Biochemist: The target is a beta-hydroxyacyl-ACP dehydratase from Candidatus Buchananbacteria, and the site is mostly strands, with acids and bases scattered among aromatic side chains. How does an antibody Fv cover such a surface when burying a charge means stripping away its water?

The target sequence is: MPRRTTLDSINESLAEIVPHGSLRFVEEIRNFDLKKRTLKATLKVTKKHCDGHYPGQPIFPGLLSAEALVQAGSVLLYLLKPARYRRKSPVLVTMNGLQFKEAMRPGDLLWLEVKLTRLRWSSAQFMGRIYIYRERKIGREAVSDADRLTAAIIESWSISFLTKTDPKREN

The starting Fv is: VH: QVQLVQSGAEVKKPGASVKVSCKASGYVNIFQDINWVRQAPGQGLEWIGWIRLYKPGAKYNEKFKGRVTMTRDTSISTAYMELSRLRSDDTAVYYCATAEHFMGEIDFYWGQGTLVTVSS VL: DIQMTQSPSSLSASVGDRVTITCKASQNVNKSLAWFQQKPGKAPKALIYSATNQQSGVPSRFSGSGSGTDFTLTISSLQPEDFATYYCQQSKSKQWTFGQGTKLEIK

The two are predicted to dock like this:
Amino acid sequence: MPRRTTLDSINESLAEIVPHGSLRFVEEIRNFDLKKRTLKATLKVTKKHCDGHYPGQPIFPGLLSAEALVQAGSVLLYLLKPARYRRKSPVLVTMNGLQFKEAMRPGDLLWLEVKLTRLRWSSAQFMGRIYIYRERKIGREAVSDADRLTAAIIESWSISFLTKTDPKREN
Amino acid sequence: QVQLVQSGAEVKKPGASVKVSCKASGYVNIFQDINWVRQAPGQGLEWIGWIRLYKPGAKYNEKFKGRVTMTRDTSISTAYMELSRLRSDDTAVYYCATAEHFMGEIDFYWGQGTLVTVSS
Amino acid sequence: DIQMTQSPSSLSASVGDRVTITCKASQNVNKSLAWFQQKPGKAPKALIYSATNQQSGVPSRFSGSGSGTDFTLTISSLQPEDFATYYCQQSKSKQWTFGQGTKLEIK
């Protein structure tokens, strides 16, 4: 039975919660609400994220930003159902209504928002959005939350739970 | 869920200063503004200013220019509003409040209010 | 600075009535307008955000309309618990500006 964890504890454990190595795009969990089944996370876009896409015009690939949302959903799922998450792996099954509205470039701070909309014994369904905080220079008034740009929308995605492989079965 | 918990009521004399605290718990987005709003007895809501809790940034209502200072302590997730050179017409309930944006929705969270009474 | 002019300042109505409160901004605020309900001794409670969107848990009889400079809060069938003071609030200018309030008395 996991304790209610602080943001610091969750962020220290991200590599264990989302074991994707160099493919982990969720960098920091900013907020969650277990009653509303919501989570917010961030990813700072770097030139390395855009390697080869495209030469001279680095743009973060849209499908990788969708993967970042899926990973954020996995963290939310871990928080809501930690025992199930430890025994089973979430596997993406469907993705509906994906739209990219703004190009995501090096230096952009991506704000990932996810909500769990349905939870069944064998599956879960989510929705999500990505916003960009594009800091205006000038150094006068700070950019408020209301000034962010919508970068992507996923109307829904679903996952299925797969039982994790037992190492002792590999004889 | 966000909760804003304010310091207790205060009684002050004219010419003094008051510092009201607002502790955020349950998380505040690092880009959210903590707004300060007051309400004199029988009067409407009056915006004082906002301060960001975890990043630089503040804005003040010019009506209070020179008398109000907003500060923060990020280590305890607390914003402060200090009003100096108090007058009897500064008697009011002082609120902190924030707006949290999520997927095009906006949720508002208000502190419980802090009554500041200025009397001789 | 943006000024918000709210009307009427007070209003008496009966249970079941349709009630309309208006708010006018001195400048275009797009849809950055909220409506709040406040009962005596309590902090304000949001009813409408972004001019037209109902807050979660708010009864369906509360609706908002408008964009730009002219905004309306409508209570389609007034209930006894709707006795309160109502405020509009703009947020486009990176500051919050409230209307002066409308006190709704139920008769």

Structural biologist: Everything here is computed, both structures and outcomes, so each verdict rests on a predicted interface and not on an assay. HC and LC mark the binder's heavy and light chains, and numbering is sequential along each chain.

Biochemist: The first trial is HC I30P, in CDR-H1. What happens?

Structural biologist: Predicted binding is improved. HC Ile30 only grazes target Arg30, whereas the proline rests against target Trp111. Proline rings pair well with aromatic faces and also restrain a loop, and either effect may help. This design becomes the baseline, the best so far, on which the next trial builds.

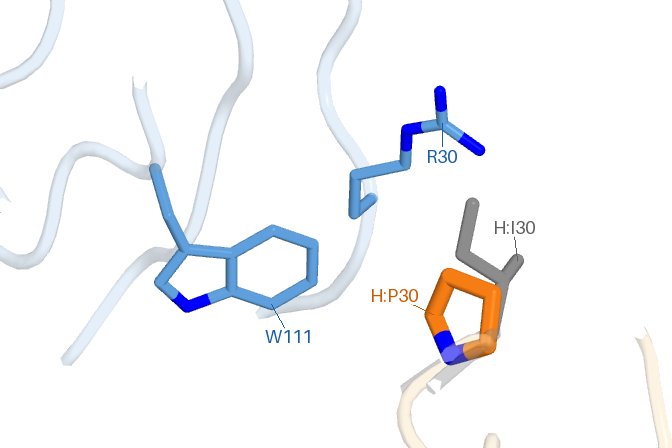
HC I30P, with the old side chain gray, the new one orange, and target Arg30 and Trp111 blue. Each close-up shows one of several predicted models, with close polar atoms joined by dashes; the text counts only contacts that most of the models share.

Biochemist: What about HC M103V with HC G104Y, in CDR-H3?

Structural biologist: That pair comes out far behind in the prediction. HC Met103 lies across target Glu113 to Lys115 and Met127 to Arg129, while HC Gly104 skims Arg129 and Tyr131. The variant cannot be placed reliably, so its contacts are unknown. Valine may be too short or tyrosine too bulky.

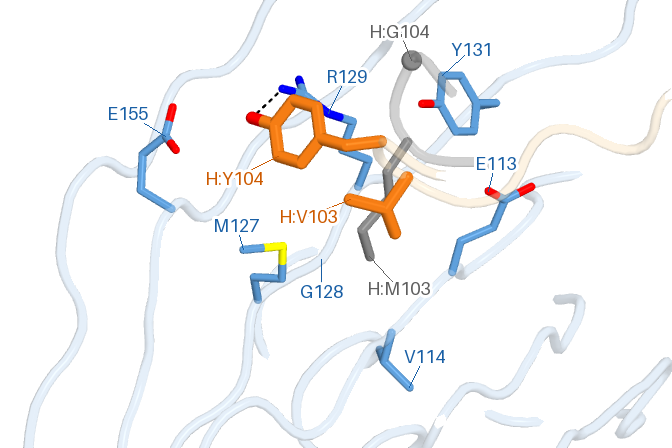
HC M103V and G104Y, with target residues including Glu113, Met127, Arg129 and Tyr131.

Biochemist: And HC F102Y, in the same loop?

Structural biologist: Predicted affinity is much lower. HC Phe102 nestles against target Thr38, Lys40 and Glu113, and with tyrosine no dependable arrangement emerges. Perhaps the added hydroxyl finds neither room nor a hydrogen-bond partner.

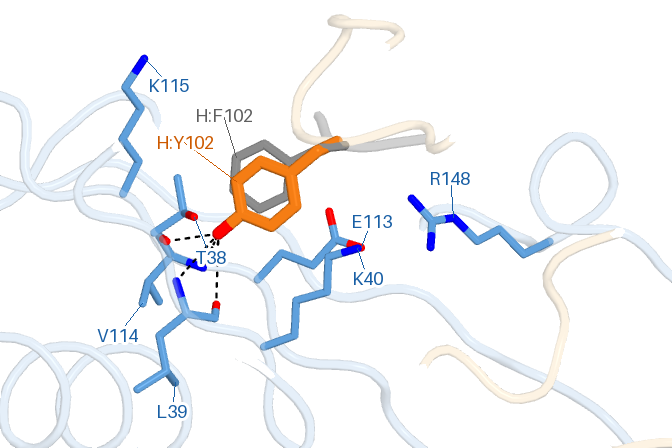
HC F102Y, with target residues including Thr38, Lys40 and Glu113.

Biochemist: How does HC N29D, in CDR-H1, fare?

Structural biologist: It is favored by the calculation and joins the baseline. Aspartate keeps the asparagine's contact with target Trp111 and adds a salt bridge to Lys40, which plausibly outweighs repulsion from nearby Asp145. Contacts also appear elsewhere, including a salt bridge from HC Lys59 to target Glu141.

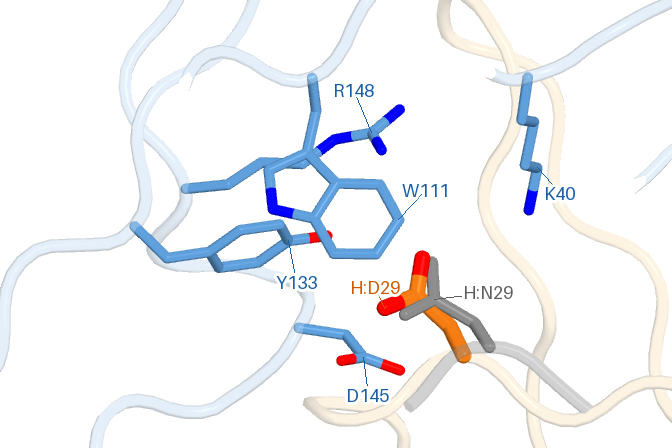
HC N29D, with target residues including Lys40, Trp111 and Asp145.

Biochemist: What does HC G104D do?

Structural biologist: It comes out ahead in the prediction and is carried forward. Its own contacts do not explain why: glycine brushes target Tyr131, and aspartate merely brushes Arg129 and Tyr131. Nearby, the HC His101 backbone gains a hydrogen bond to target Lys40 and HC Phe102 reaches target Lys115, while some CDR-H2 contacts disappear. The loop may be seated differently.

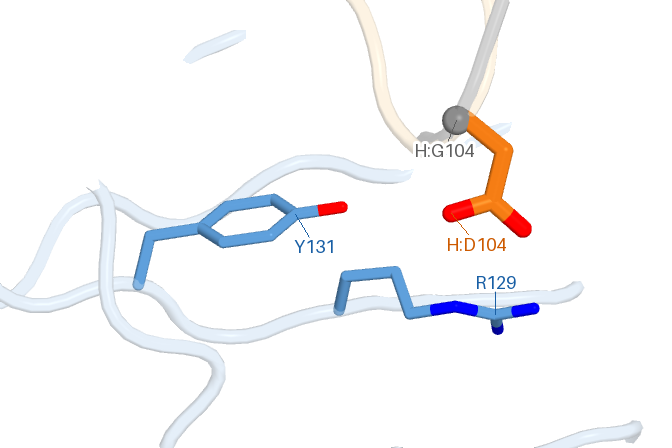
HC G104D, with target Arg129 and Tyr131.

Biochemist: Back in CDR-H1, what about HC F31G?

Structural biologist: Predicted binding is reduced. The HC Phe31 ring lies against target Leu109, Tyr133 and Glu135, while glycine hardly reaches Tyr133. HC Asp29 also trades its salt bridge with target Lys40 for a hydrogen bond to Tyr133. Removing the ring probably costs hydrophobic burial and unsettles its neighbors.

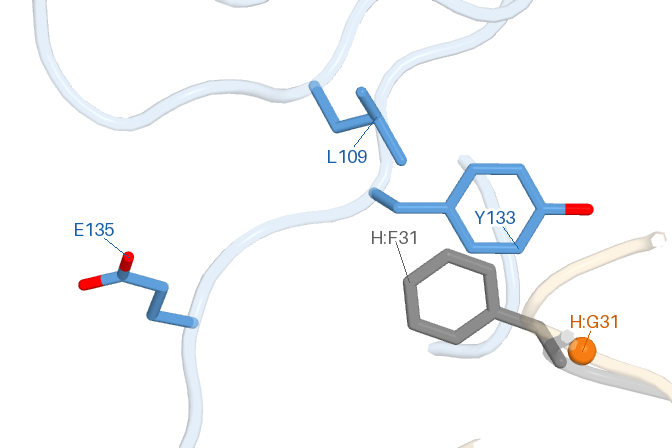
HC F31G, with target Leu109, Tyr133 and Glu135.

Biochemist: And HC Y27P in CDR-H1 together with HC D107P in CDR-H3?

Structural biologist: That design is expected to be a much weaker binder. HC Tyr27 covers target Arg30 and Asn31, but proline retains only Asn31. At HC position 107, the salt bridge to target Lys36 vanishes. Either loss, or proline's backbone constraints, could be responsible.

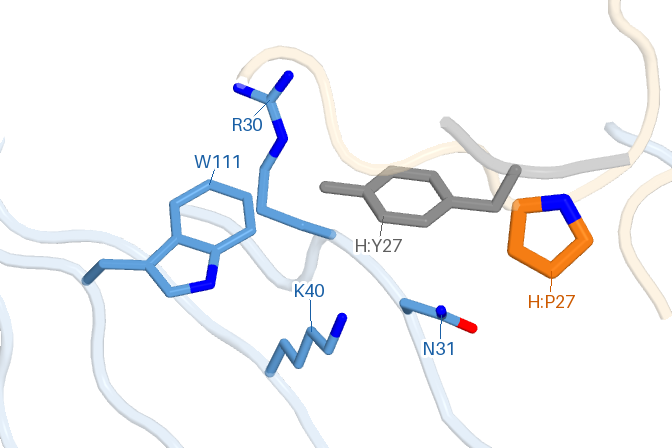
HC Y27P, with target Arg30, Asn31, Lys40 and Trp111.

Biochemist: What comes of HC D33H with HC H101R, in those same loops?

Structural biologist: Predicted affinity is higher, and both enter the baseline. HC Asp33 has no stable partner, whereas histidine hydrogen-bonds to target Asp145, which HC Trp50 and LC Lys94 now engage too. Removing an acid near that carboxylate may ease the approach. HC Arg101 keeps the backbone bond to target Lys40 and the packing against Arg148, despite their like charges, while HC Glu100 loses its bridge to target Lys40. Neither substitution can take the credit alone.

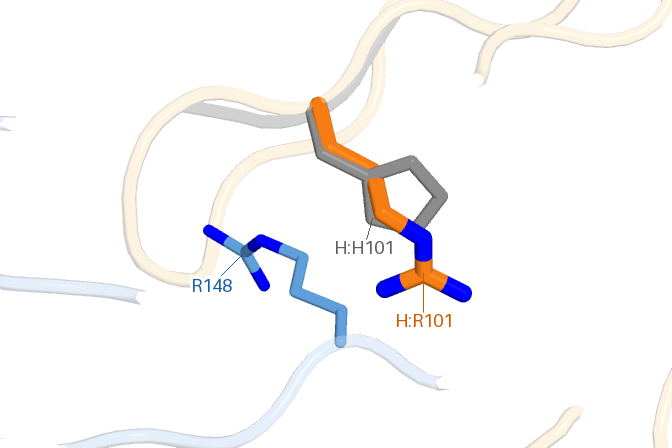
HC H101R, with target Arg148.

Biochemist: How about HC R52Q, in CDR-H2?

Structural biologist: The calculation disfavors it. In this baseline HC Arg52 forms a salt bridge with target Glu135, while the shorter, neutral glutamine only skims Ser144 and Asp145. The lost charge pair is a likely cause, although target Lys40 also switches partners from HC Asp29 to HC Glu100.

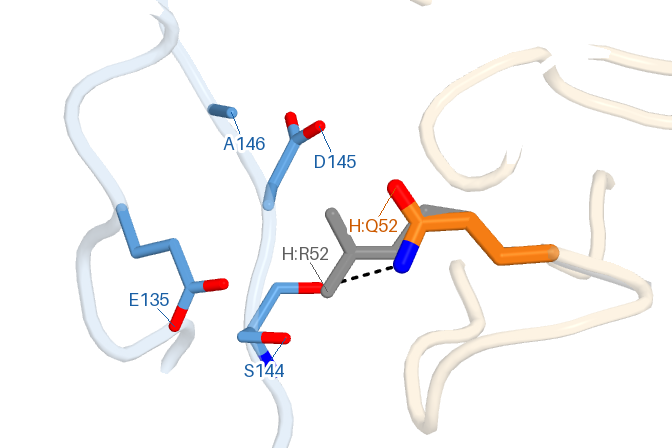
HC R52Q, with target Glu135, Ser144, Asp145 and Ala146.

Biochemist: What does HC Y27V give?

Structural biologist: Lower predicted affinity. Valine makes no lasting contact in place of the tyrosine's packing on target Arg30 and Asn31. The binder shifts, and although HC Val28 picks up those residues, HC Asp29 loses target Lys40 and HC Phe31 leaves target Trp111 and Ala146. The large ring seems to help position the whole loop.

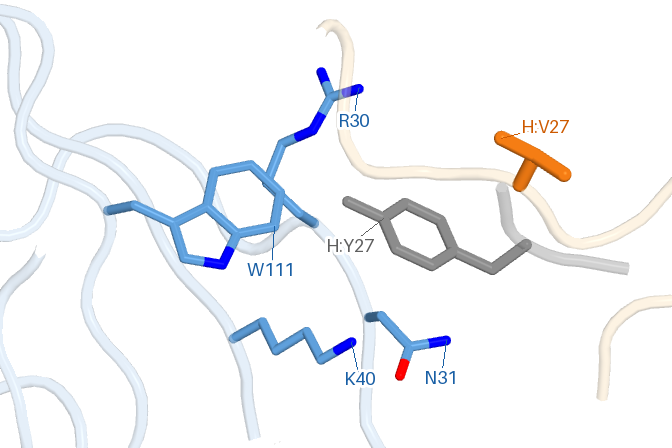
HC Y27V, with target Arg30, Asn31, Lys40 and Trp111.

Biochemist: And HC R101Y?

Structural biologist: Predicted binding is essentially unchanged, so arginine stays. Both side chains lean on target Arg148, and the backbone bond to Lys40 persists. Removing the like-charge pairing brings no clear gain, which suggests that backbone position and packing matter more here than charge.

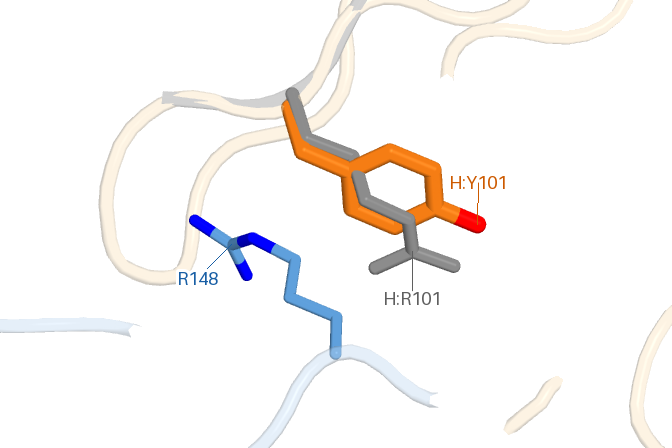
HC R101Y, with target Arg148.

Biochemist: What happens with HC D29A plus HC M103H?

Structural biologist: The pair is strongly disfavored by the calculation. Alanine touches target Trp111 but cannot form the aspartate's salt bridge to Lys40. Histidine preserves the methionine's backbone bonds to target Glu113 and Arg148 and adds a bond to the Glu113 backbone, yet loses Val114. The binder also moves, giving up contacts from HC His33 and HC Trp50 to target Asp145. The blame cannot be apportioned.

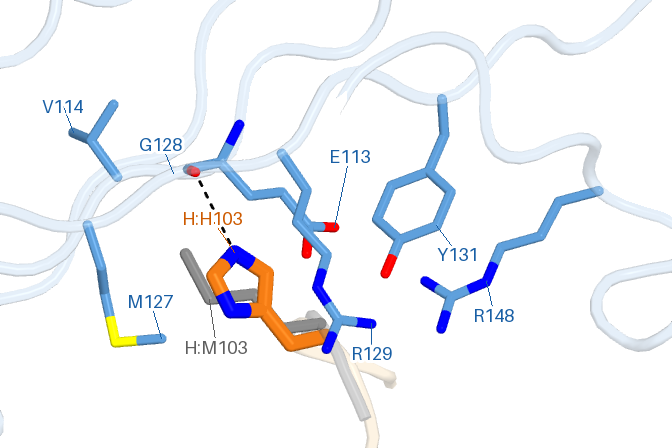
HC M103H, with target residues including Glu113, Val114, Met127 and Arg148.

Biochemist: How does HC F31A compare with the baseline?

Structural biologist: Predicted binding is sharply reduced. Here phenylalanine spans target Trp111, Tyr133 and Ala146, and alanine keeps only Tyr133. HC Asp29 and HC His33 lose their links to target Lys40 and Asp145. As with glycine on an earlier baseline, a small residue apparently cannot fill this aromatic patch.

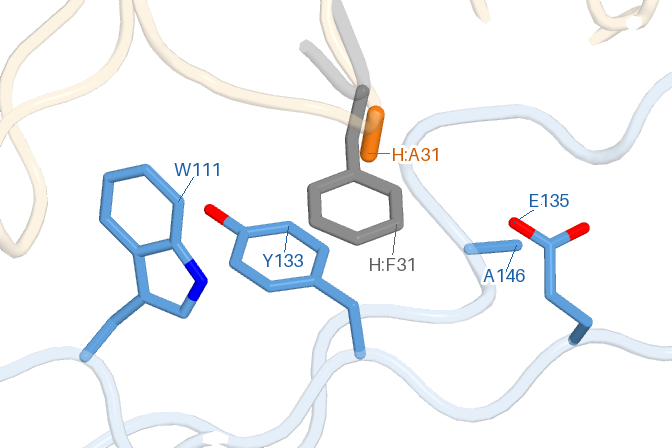
HC F31A, with target Trp111, Tyr133, Glu135 and Ala146.

Biochemist: What about HC Y27I combined with HC K55E, in CDR-H2?

Structural biologist: It comes out behind in the prediction. Isoleucine, like valine, fails to hold target Arg30 and Asn31, and the binder shifts. HC Lys55 pairs with target Glu135, whereas glutamate has the same charge as that partner and finds no other. Since valine at HC position 27 is unfavorable by itself, the cost of the charge reversal is uncertain.

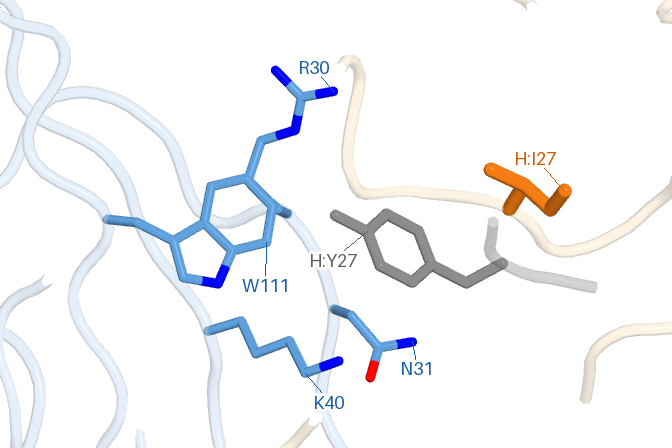
HC Y27I, with target Arg30, Asn31, Lys40 and Trp111.

Biochemist: And HC F102L?

Structural biologist: This is expected to be a far weaker binder. Leucine still meets target Thr38, Lys40 and Glu113 but misses Val114 and Lys115, and a new salt bridge from HC Asp104 to target Arg129 does not compensate. Together with the tyrosine trial, this suggests a space suited to a flat, wholly nonpolar ring.

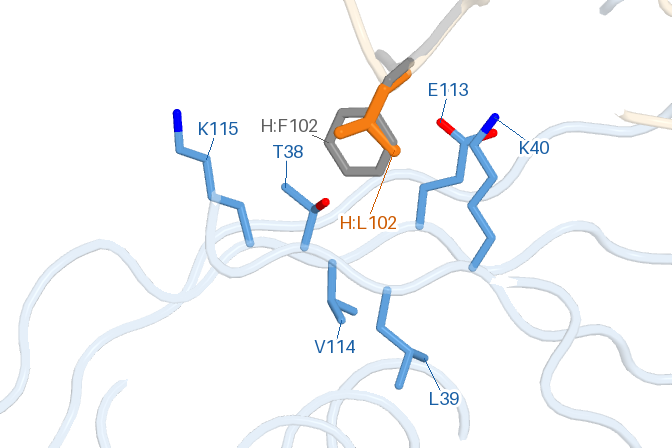
HC F102L, with target residues including Thr38, Lys40, Glu113, Val114 and Lys115.

Biochemist: What is the effect of HC D107G?

Structural biologist: Predicted affinity is about the same, and the baseline stands. Glycine gives up the salt bridge to target Lys36, and HC Glu105 loses its own to target Lys115. Such pairs may barely repay the cost of shedding water. The earlier double-proline result therefore more likely reflects losing HC Tyr27 or constraining a backbone.

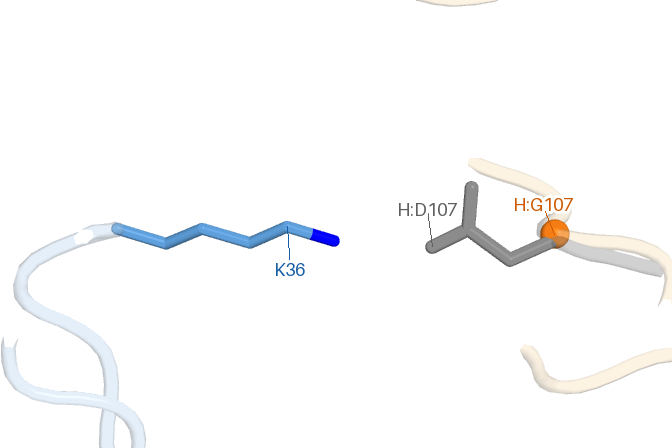
HC D107G, with target Lys36.

Biochemist: How about HC M103Y with LC K94Y, in CDR-L3?

Structural biologist: Predicted binding is greatly reduced. HC Tyr103 retains the backbone bonds and adds a hydrogen bond to the target Gly128 backbone, but like histidine it loses Val114. LC Lys94 forms salt bridges with target Asp145 and Asp147, where tyrosine offers only packing and a hydrogen bond. Poorer fit, lost charge pairing or both could explain it.

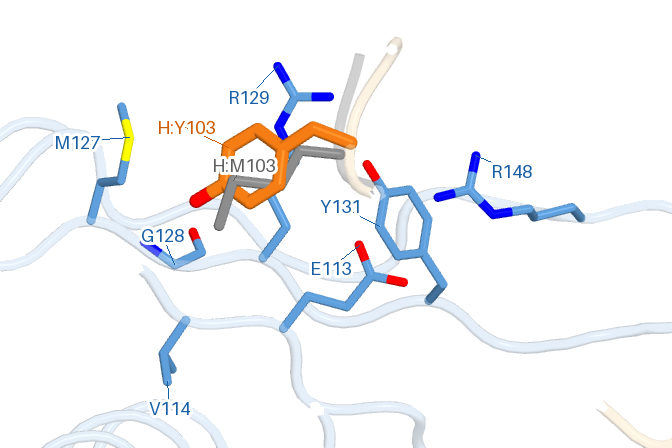
HC M103Y, with target residues including Glu113, Val114, Gly128 and Arg129.

Biochemist: Which design is best overall?

Structural biologist: The one carrying HC N29D, I30P, D33H, H101R and G104D. It comes out far ahead of the start in the prediction, and its interface is modelled with confidence.

Its sequence is: VH: QVQLVQSGAEVKKPGASVKVSCKASGYVDPFQHINWVRQAPGQGLEWIGWIRLYKPGAKYNEKFKGRVTMTRDTSISTAYMELSRLRSDDTAVYYCATAERFMDEIDFYWGQGTLVTVSS VL: DIQMTQSPSSLSASVGDRVTITCKASQNVNKSLAWFQQKPGKAPKALIYSATNQQSGVPSRFSGSGSGTDFTLTISSLQPEDFATYYCQQSKSKQWTFGQGTKLEIK

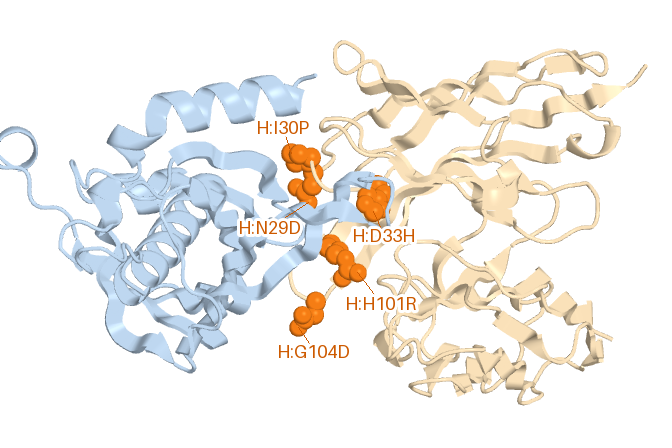
The final complex, with the target pale blue, the binder pale orange and the substituted side chains as orange spheres.

Biochemist: So what does this target want from a binder?

Structural biologist: The predictions favor closely fitted nonpolar side chains on the strands. HC Phe102 suits the surface between target Thr38 and Lys115, while HC Phe31 and HC Pro30 cover the aromatic patch around target Trp111. HC Tyr27 supplies a broad ring against target Arg30 and Asn31. Flexible methionine appears to suit HC position 103, though every replacement comes with a second substitution.

Around that core, they favor an acid at HC position 29 for target Lys40 and a base at HC position 52 for target Glu135. HC His33 and LC Lys94 complement the acidic stretch around target Asp145, although neither is tested alone, and HC Asp104 is preferred to glycine for unclear reasons. HC position 101 accepts arginine or tyrosine, and HC position 107 aspartate or glycine.

The predictions argue against shrinking the rings at HC positions 27 and 31, neutralizing HC Arg52, or replacing HC Phe102 even with tyrosine or leucine. New polar contacts elsewhere do not make up for that lost packing in these trials.